# Editing a minibinder against a Mycobacteriales Holliday junction resolvase

A tryptophan stands out on one helix of this Holliday junction resolvase from Mycobacteriales, a large aromatic ring in a site otherwise rich in prolines and charged side chains. The design that faces it is a helical minibinder of 63 residues.

Target sequence: MTATTFHVEGIPAPQGSKRHVGHGRLIESSKALKPWRERVAWTAREHNVPLRTGAVTVRLAFVMPRPVSTPKTRTPPAMRKPDLDKLTRGVFDALSGLCFEDDARVVDLRATKRLAAAGEKPGLTITISDLTEELA

Starting binder: DEEYEDSELTEEELEEFTPEEMALSDSLGLRLITEEGMDYDDMMEESWKQFRREVRRMRRARQ

Modelled complex:
Amino acid sequence: MTATTFHVEGIPAPQGSKRHVGHGRLIESSKALKPWRERVAWTAREHNVPLRTGAVTVRLAFVMPRPVSTPKTRTPPAMRKPDLDKLTRGVFDALSGLCFEDDARVVDLRATKRLAAAGEKPGLTITISDLTEELA
Amino acid sequence: DEEYEDSELTEEELEEFTPEEMALSDSLGLRLITEEGMDYDDMMEESWKQFRREVRRMRRARQ
Repeated sequence: MTATTFHVEGIPAPQGSKRHVGHGRLIESSKALKPWRERVAWTAREHNVPLRTGAVTVRLAFVMPRPVSTPKTRTPPAMRKPDLDKLTRGVFDALSGLCFEDDARVVDLRATKRLAAAGEKPGLTITISDLTEELA
Repeated sequence: DEEYEDSELTEEELEEFTPEEMALSDSLGLRLITEEGMDYDDMMEESWKQFRREVRRMRRARQ
């Protein structure tokens, strides 16, 4: 079983958050997600991540940008929006059809988010593995 | 009328960003949070507005 791990630099963007402000132009909010989704997809392509057709395990480790109000001597948990599930959905939309056939193939998911340490750039580390049934 | 000024990029203008344009999006958002103390939702909205404006300017300058 070979896992693929790659790192995406950038500010993680949540799917669907605040995209419904103003009914006629909701698309602006969802389009704000687009640069992040393209960064994820481009990075996967640069790393030659294969399209997996079987069951997969996914790990997502988000590093969120450090707000200016953050204590200088410690890094508290990332307890503010965006929600981890919405961040995860945004990444799945970028990976579906590229790294795995669709979200239904993901049978094991671990997602975390934390604040960047002082001087650390925000981003996301993605690990994708096959879950292959062993035959006797 | 007013839609043209703030909310409207054509689907073609939004289709494929260059690596330079994607890096711009990152730097705009990062500054808003780490230097100006904007909350995340406000940063997403403001950085998107600034990003659209700047991409439009960059692409026009190439014509």

All structures here are predicted, and every verdict on binding is computed from them rather than measured. Each variant is made from the parent, meaning the best design so far, and is compared with it.

## 1. E11D

E11D shortens Glu11 in the binder's helix 2, which forms a salt bridge with target Lys31. The mutant should bind about as well as the parent, and the edit is not kept. Asp11 gives up the bridge and only grazes target Lys34, suggesting that this ion pair contributes little.

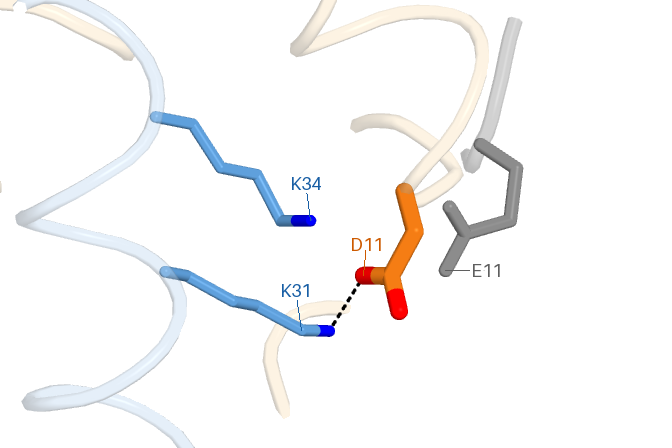
E11D with the old binder laid onto the new pose: old side chain gray, new one orange, and target Lys31 and Lys34 blue. Throughout, dashed lines are the polar contacts of just the one model drawn; the description keeps to bonds found in a majority of the models.

## 2. L14E, T34D, Y40W

The binder's Leu14 and Thr34 make only light contact. Its Tyr40, in helix 4, rests against target Ile11, Met64, Pro65 and Pro82 and hydrogen-bonds to the Pro12 backbone. The combination is a predicted loss for binding and is dropped. The variant cannot be placed reliably on the target. Tryptophan may be too bulky for the tyrosine's niche, but the two new acids could also be responsible.

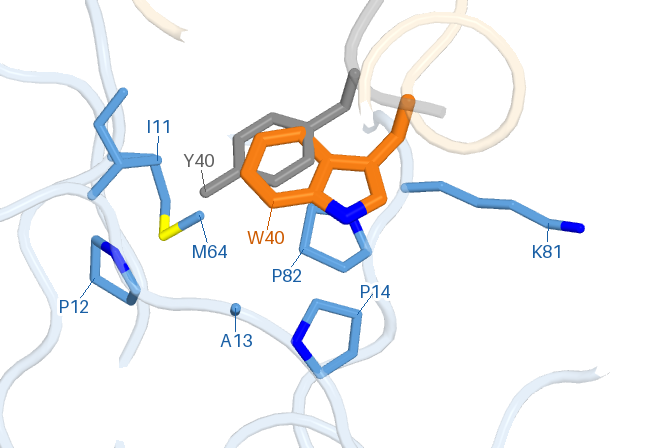
Y40W among target Ile11, Pro12, Met64 and Pro82.

## 3. D26Y

D26Y replaces Asp26 in the binder's helix 3, a salt-bridge partner of target Arg39. Predicted affinity rises, and this variant becomes the parent. Tyr26 lies against target Gly10, Ile11 and Pro122, and binder Met43 also reaches Ile11. Covering this largely nonpolar patch apparently outweighs losing the bridge, the hydrogen bond from binder Met22 to Arg39, and the contact of binder Met44 with target Ala13.

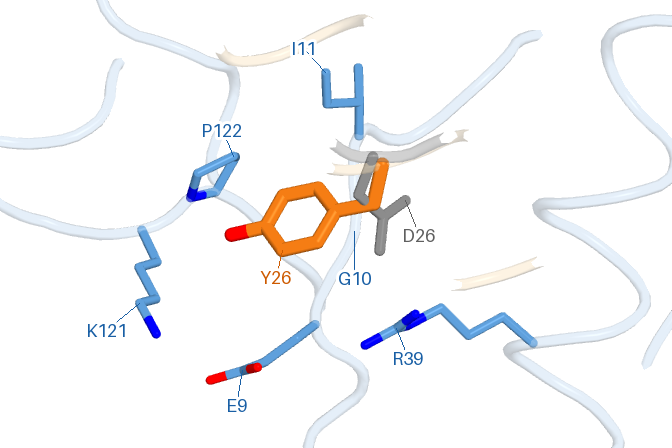
D26Y with target Gly10, Ile11, Arg39 and Pro122.

## 4. E8D, M44R

Glu8, in a binder loop, brushes target Lys31, while Met44 in helix 4 leans on target Ala32. Carrying E8D and M44R, the binder is expected to bind better than the parent, and both edits are kept. Asp8 forms a salt bridge with Lys31 despite sitting near the like-charged target Glu28. Arg44 contacts target Ala13 and hydrogen-bonds to the backbone of Ile11 and Pro12. Either set of polar contacts could explain the gain.

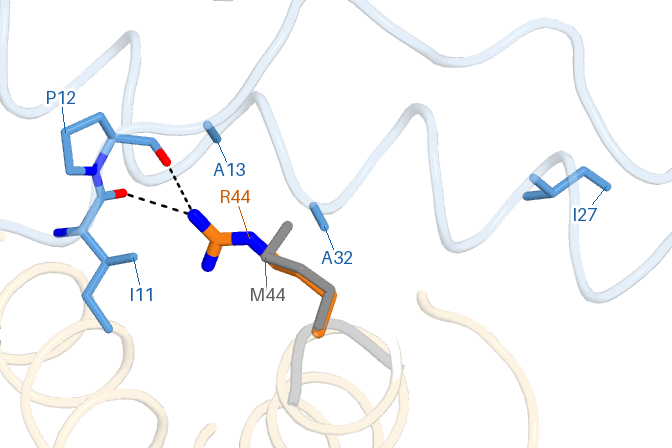
M44R beside target Ile11, Pro12, Ala13 and Ala32.

## 5. L9M, L14I, S25H

Binder Leu9 just reaches target Lys31, Leu14 lies against target Lys31 and Lys34, and Ser25 sits on target Pro35. The variant with all three edits is predicted to bind better and becomes the parent.

The backbones of Met9 and Ile14 now hydrogen-bond to Lys31 and Lys34, respectively, and His25 stays on Pro35. Binder Arg44 loses its contacts with target residues 11 to 13, so these seem dispensable. The edits may position the main chain better for the lysines, though none is tested alone.

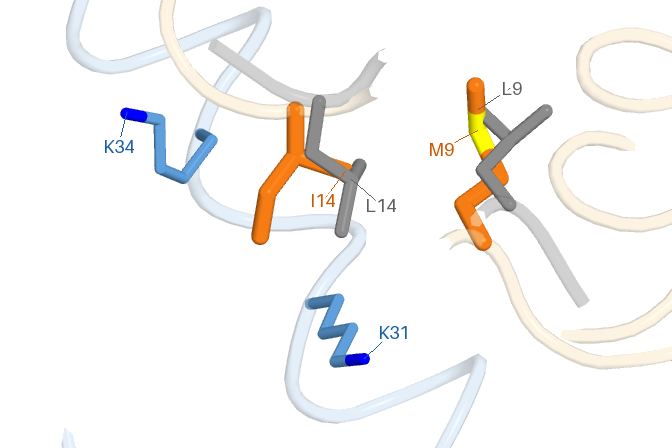
L14I and L9M with target Lys31 and Lys34.

## 6. Y40L, W48K

These edits replace two aromatics in the binder's helix 4. Tyr40 hydrogen-bonds to the target's Pro12 backbone and touches Pro14, Met64 and Pro82, while Trp48 covers target Glu28, Lys31, Ala32 and Pro35. Modelled binding deteriorates sharply, and the parent stays. No dependable pose emerges. Leucine lacks the hydroxyl and lysine lacks the broad nonpolar face, so either edit could remove an anchor.

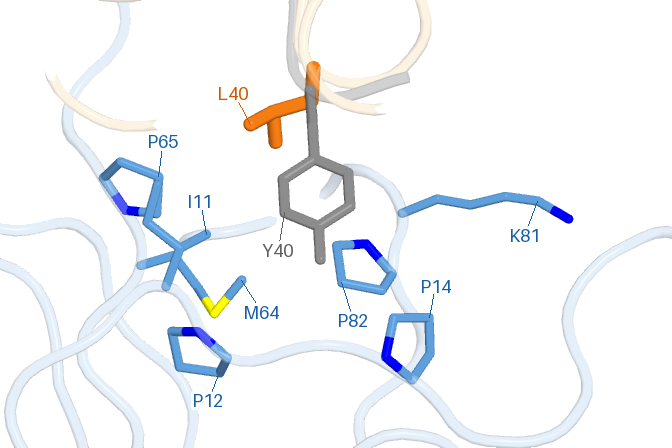
Y40L laid onto the parent's pose, near target Pro12, Pro14, Met64 and Pro82.

## 7. D8E, Y26D, R44M

Three binder positions return to their starting residues. In the parent, Asp8 pairs with target Lys31, Tyr26 covers target Gly10, Ile11 and Pro122, and Arg44 touches target Ala32. The mutant should bind less avidly than the parent and is set aside. Asp26 regains its bridge to target Arg39 but leaves Ile11 and Pro122, and Glu8 no longer ion-pairs with Lys31. The result agrees with variants 3 and 4, without showing which reversal costs most.

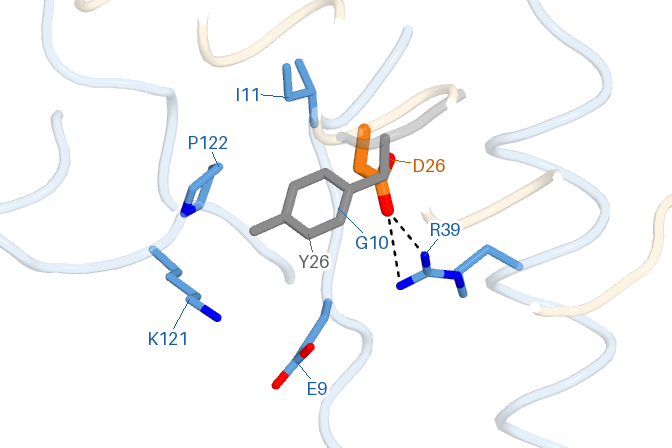
Y26D with target Gly10, Ile11, Arg39 and Pro122.

## 8. Y40W, R44S

Binder Tyr40 sits among the target's prolines and Met64, and binder Arg44 rests on target Ala32. The pair of edits is a large predicted loss for binding and is not kept. Trp40 retains only target Pro82, with no hydrogen bond to Pro12, and Ser44 finds no lasting partner. Binder Pro19 also leaves target Trp42, and Met43 leaves target Ile11, so a poor fit at helix 4 may unsettle the wider interface.

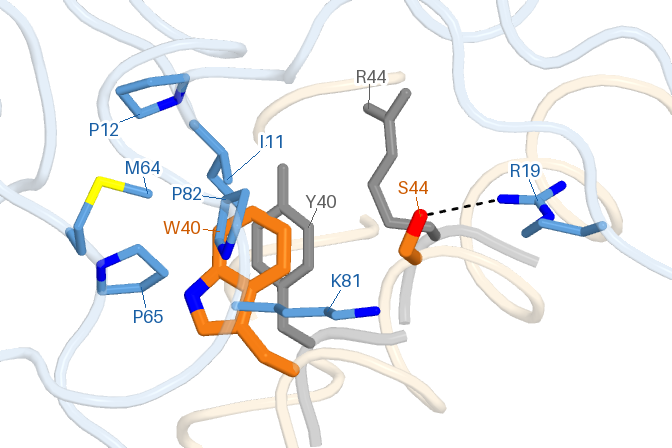
Y40W and R44S near target Ile11, Pro12, Met64 and Pro82.

## 9. D6K, M22E, W48L

Binder Asp6 skims target Glu28, Met22 lies across target Glu38, Arg39 and Trp42, and Trp48 covers the surface around target Ala32 and Pro35. Carrying these edits, the binder is expected to bind far worse than the parent, which is retained. Its placement becomes too uncertain to assign contacts. An acid beside Glu38 and the missing ring at position 48 are both plausible causes.

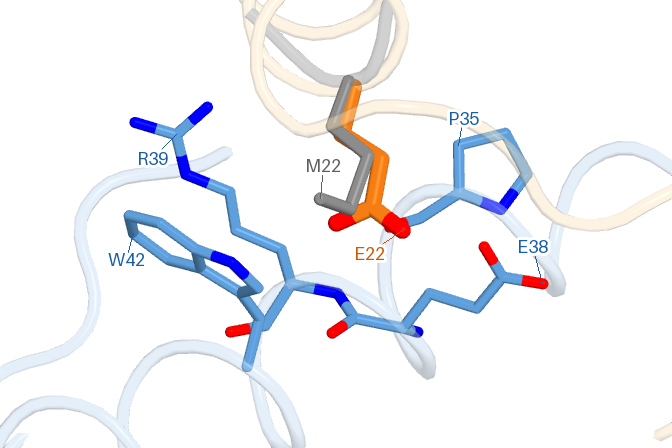
M22E laid onto the parent's pose, with target Pro35, Glu38, Arg39 and Trp42.

## 10. M9N, Y26N

Binder Met9 hydrogen-bonds through its backbone to target Lys31, and Tyr26 spans target Gly10, Ile11 and Pro122. The double-asparagine variant is predicted to bind much worse and is dropped. Asn26 keeps Gly10 and hydrogen-bonds to the Ile11 backbone, but misses Pro122. Asn9 disengages, and binder Ile14 loses its hold on target Lys31 and Lys34. The new hydrogen bond seems unable to offset losses in both regions.

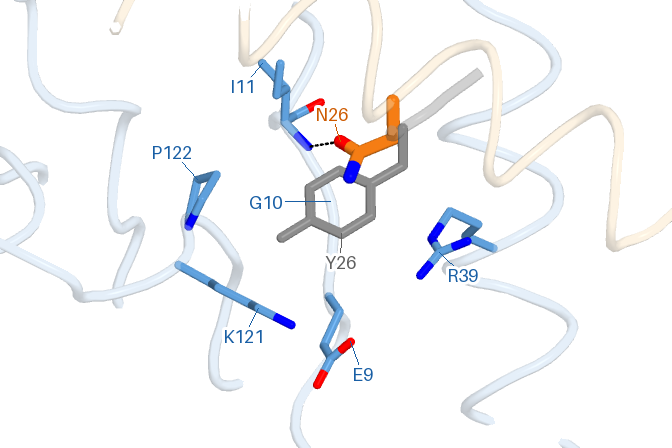
Y26N beside target Gly10, Ile11 and Pro122.

## 11. E11D, A23V

Binder Glu11 and Ala23 make glancing contact with target Lys31 and Arg39, respectively. With both edited, computed binding deteriorates, and the parent stands. Asp11 gains a salt bridge to Lys31, while Val23 still only grazes Arg39, so the contacts do not explain the loss. E11D alone is neutral in an earlier parent, which casts suspicion on valine, a β-branched residue less suited to helices than alanine.

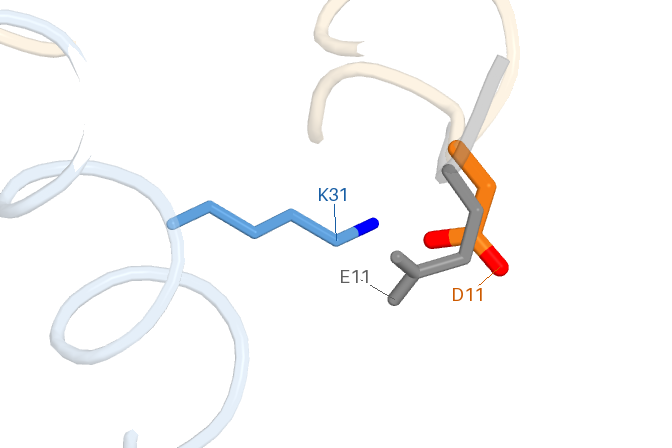
E11D next to target Lys31.

## 12. D8N, E16A

Binder Asp8 touches target Ile27 and Glu28 and pairs with Lys31, whereas binder Glu16 scarcely reaches target Glu38. The mutant should bind far less avidly than the parent and is not kept. Asn8 retains only Ile27, Ala16 has no stable contact, and the binder shifts, with Met9 and Ile14 releasing target Lys31 and Lys34. The charge on Asp8 may help hold this segment in place, although E16A removes a charge too.

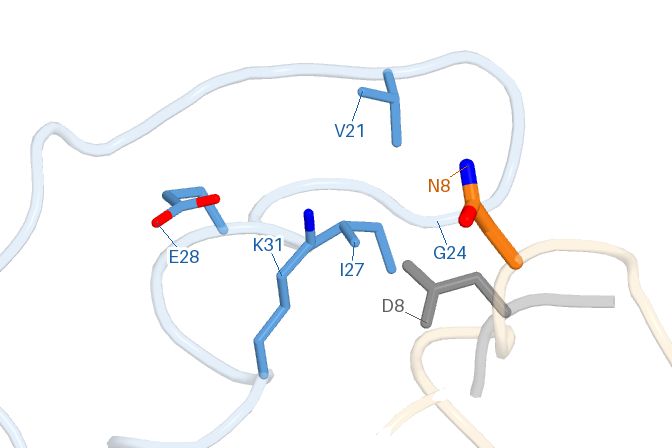
D8N with target Ile27, Glu28 and Lys31.

## 13. R52M

R52M replaces Arg52 in the binder's helix 4, which forms a salt bridge with target Glu28. The edit is a predicted loss for binding, so arginine stays. Met52 makes no persistent contact. With no other edit involved, the missing ion pair is the likely cause.

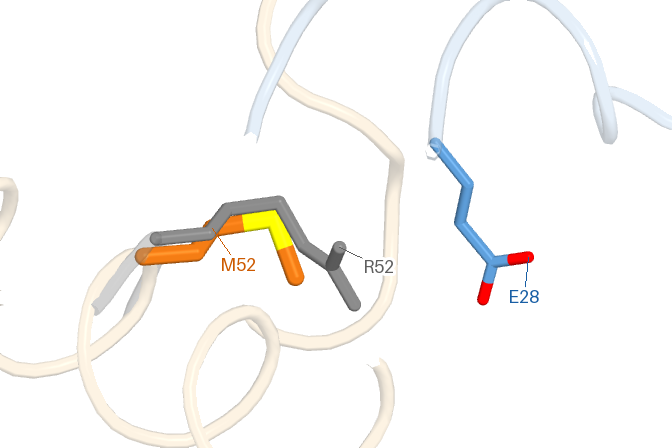
R52M and target Glu28.

## 14. E11Q, F51I

Binder Glu11 lightly touches target Lys31, and Phe51 in helix 4 rests on target Pro35. Predicted affinity falls steeply, and both edits are dropped. Neither new side chain holds the target. Binder Met9 loses its bond to Lys31, and Ile14 and Phe17 lose contacts with target Lys34, although binder Ile33 gains target Pro67 and Val68. Aromatic rings stack well on proline, making F51I the likelier cause, but it is not tested alone.

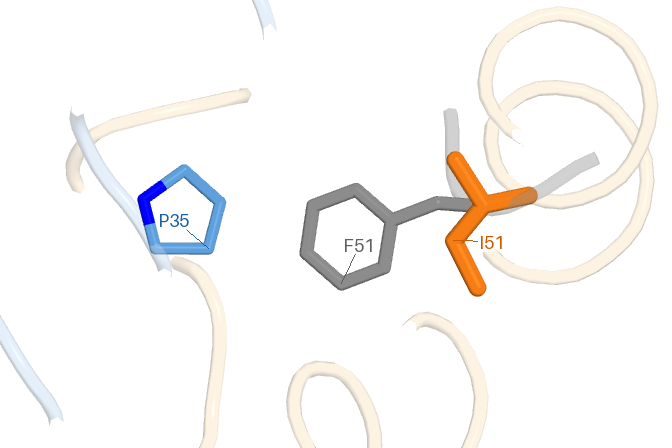
F51I and target Pro35.

## 15. P19V, E45D

Binder Pro19 sits against target Trp42, and binder Glu45 pairs with target Arg25. Carrying P19V and E45D, the binder is expected to bind like the parent, which remains in place. Val19 still meets Trp42, and Asp45 pairs with target Arg19 instead. Each edit appears to trade a contact for a similar one.

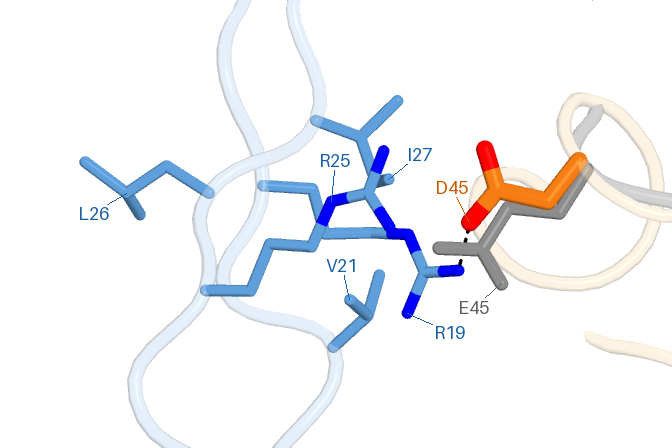
E45D near target Arg19, Arg25 and Ile27.

## 16. I14K

I14K replaces binder Ile14, which touches target Lys31 and hydrogen-bonds through its backbone to target Lys34. The variant is predicted to bind about equally well and is not adopted. Lys14 only brushes Lys34, and several other contacts lapse. However, binder Met9 and Glu13 take up Lys34 and Tyr4 reaches target Glu28, which may compensate.

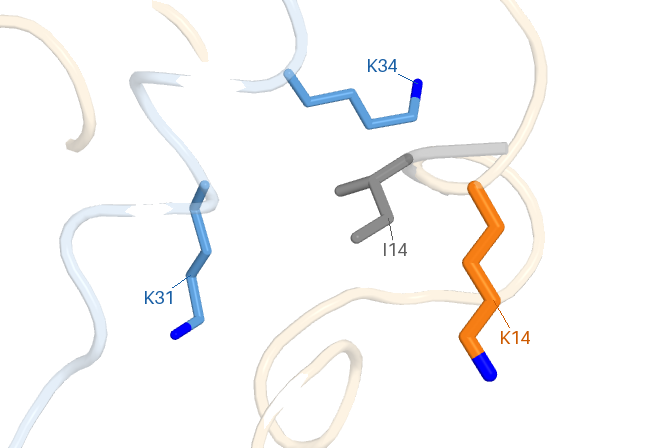
I14K with target Lys31 and Lys34.

## 17. I33L, R52K

Binder Ile33 contacts target Pro65, and binder Arg52 pairs with target Glu28. Modelled binding holds steady, and the parent is unchanged. Leu33 and Lys52 preserve both interactions. Elsewhere, binder Trp48 gains a hydrogen bond to Glu28 and Tyr26 loses target Pro122. Set beside R52M, this suggests that position 52 needs a positive charge more than arginine itself.

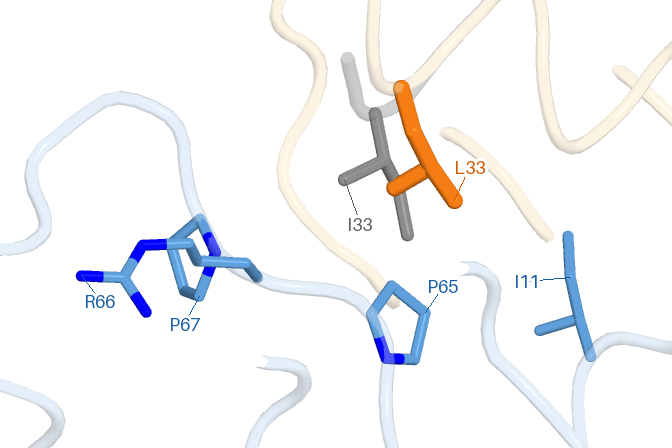
I33L beside target Ile11, Pro65, Arg66 and Pro67.

## 18. T34N, E45V

Binder Thr34 grazes target Val68, and binder Glu45 forms a salt bridge with target Arg25. The mutant should bind more avidly than the parent, and both edits are kept.

Val45 lies against target Ile27 and Glu28, while Asn34 only skims target Arg66 and Val68. Binder Asp8 gains a hydrogen bond to target Ser29, and Tyr26 adds contact with target Glu9 and a hydrogen bond to the Pro122 backbone. Exchanging an ion pair for nonpolar contact may help here as in D26Y, though a contribution from T34N cannot be excluded.

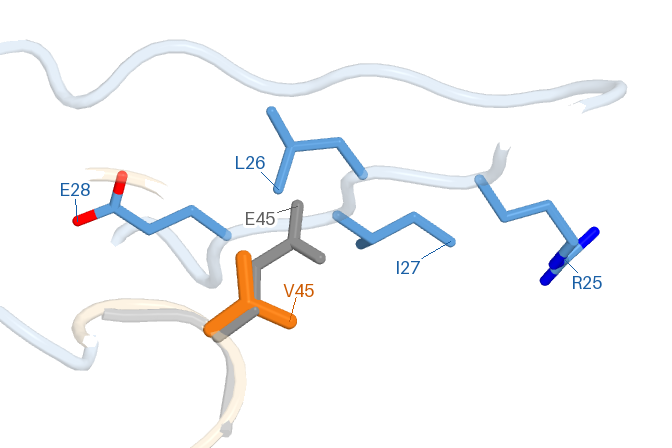
E45V with target Arg25, Leu26, Ile27 and Glu28.

## 19. Y40W, R44L

Binder Tyr40 hydrogen-bonds to the target's Pro12 backbone amid Met64, Pro65 and Pro82. Binder Arg44 now pairs with target Glu28 and hydrogen-bonds to the Ala32 backbone. The two edits are a large predicted loss for binding and are dropped. No trustworthy pose is found. Leucine cannot reproduce the arginine's polar contacts, and tryptophan may again fit poorly at position 40.

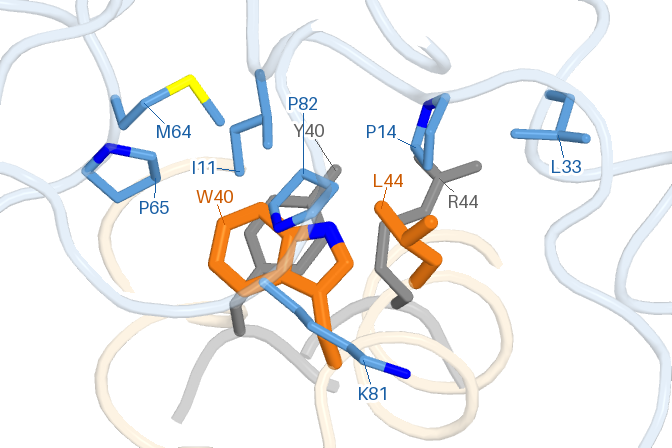
Y40W and R44L near target Ile11, Met64, Pro65 and Pro82.

## The final design

The best design is variant 18: DEEYEDSDMTEEEIEEFTPEEMALHYSLGLRLINEEGMDYDDMRVESWKQFRREVRRMRRARQ

It carries E8D, L9M, L14I, S25H, D26Y, T34N, M44R and E45V, and is predicted to bind far better than the starting binder.

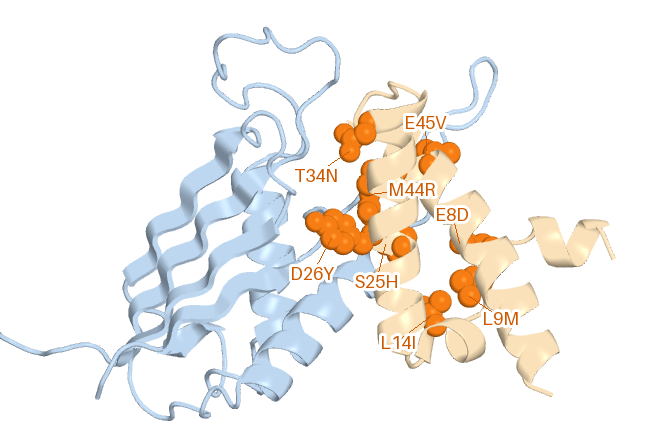
The whole final complex, with the target pale blue, the binder pale orange and side chains that differ from the start as orange spheres.

## What this target wants from a binder

The predictions favor aromatic side chains on the target's proline-rich surfaces. The clearest case is binder Tyr26, over target Gly10, Ile11 and Pro122. Binder Tyr40 suits the niche around target Met64 and Pro82, where it can hydrogen-bond to Pro12, and binder Trp48 and Phe51 cover target Pro35. Every variant replacing one of these three loses predicted affinity, though always alongside other edits. Nonpolar binder residues also appear suited to positions 19 and 22, against target Trp42, and to position 45, against target Ile27.

Among polar contacts, the models favor a positive charge at binder position 52 for target Glu28. Less directly, they support Asp8, Arg44, and a binder backbone around positions 9 to 14 that can accept hydrogen bonds from target Lys31 and Lys34. Binder positions 11, 14, 19 and 33 tolerate some variation.

The predictions argue against small polar residues at 26, tryptophan or leucine at 40, removing the rings at 48 or 51, and neutralizing 52. More tentatively, they disfavor asparagine at 8, glutamate at 22 and valine at 23.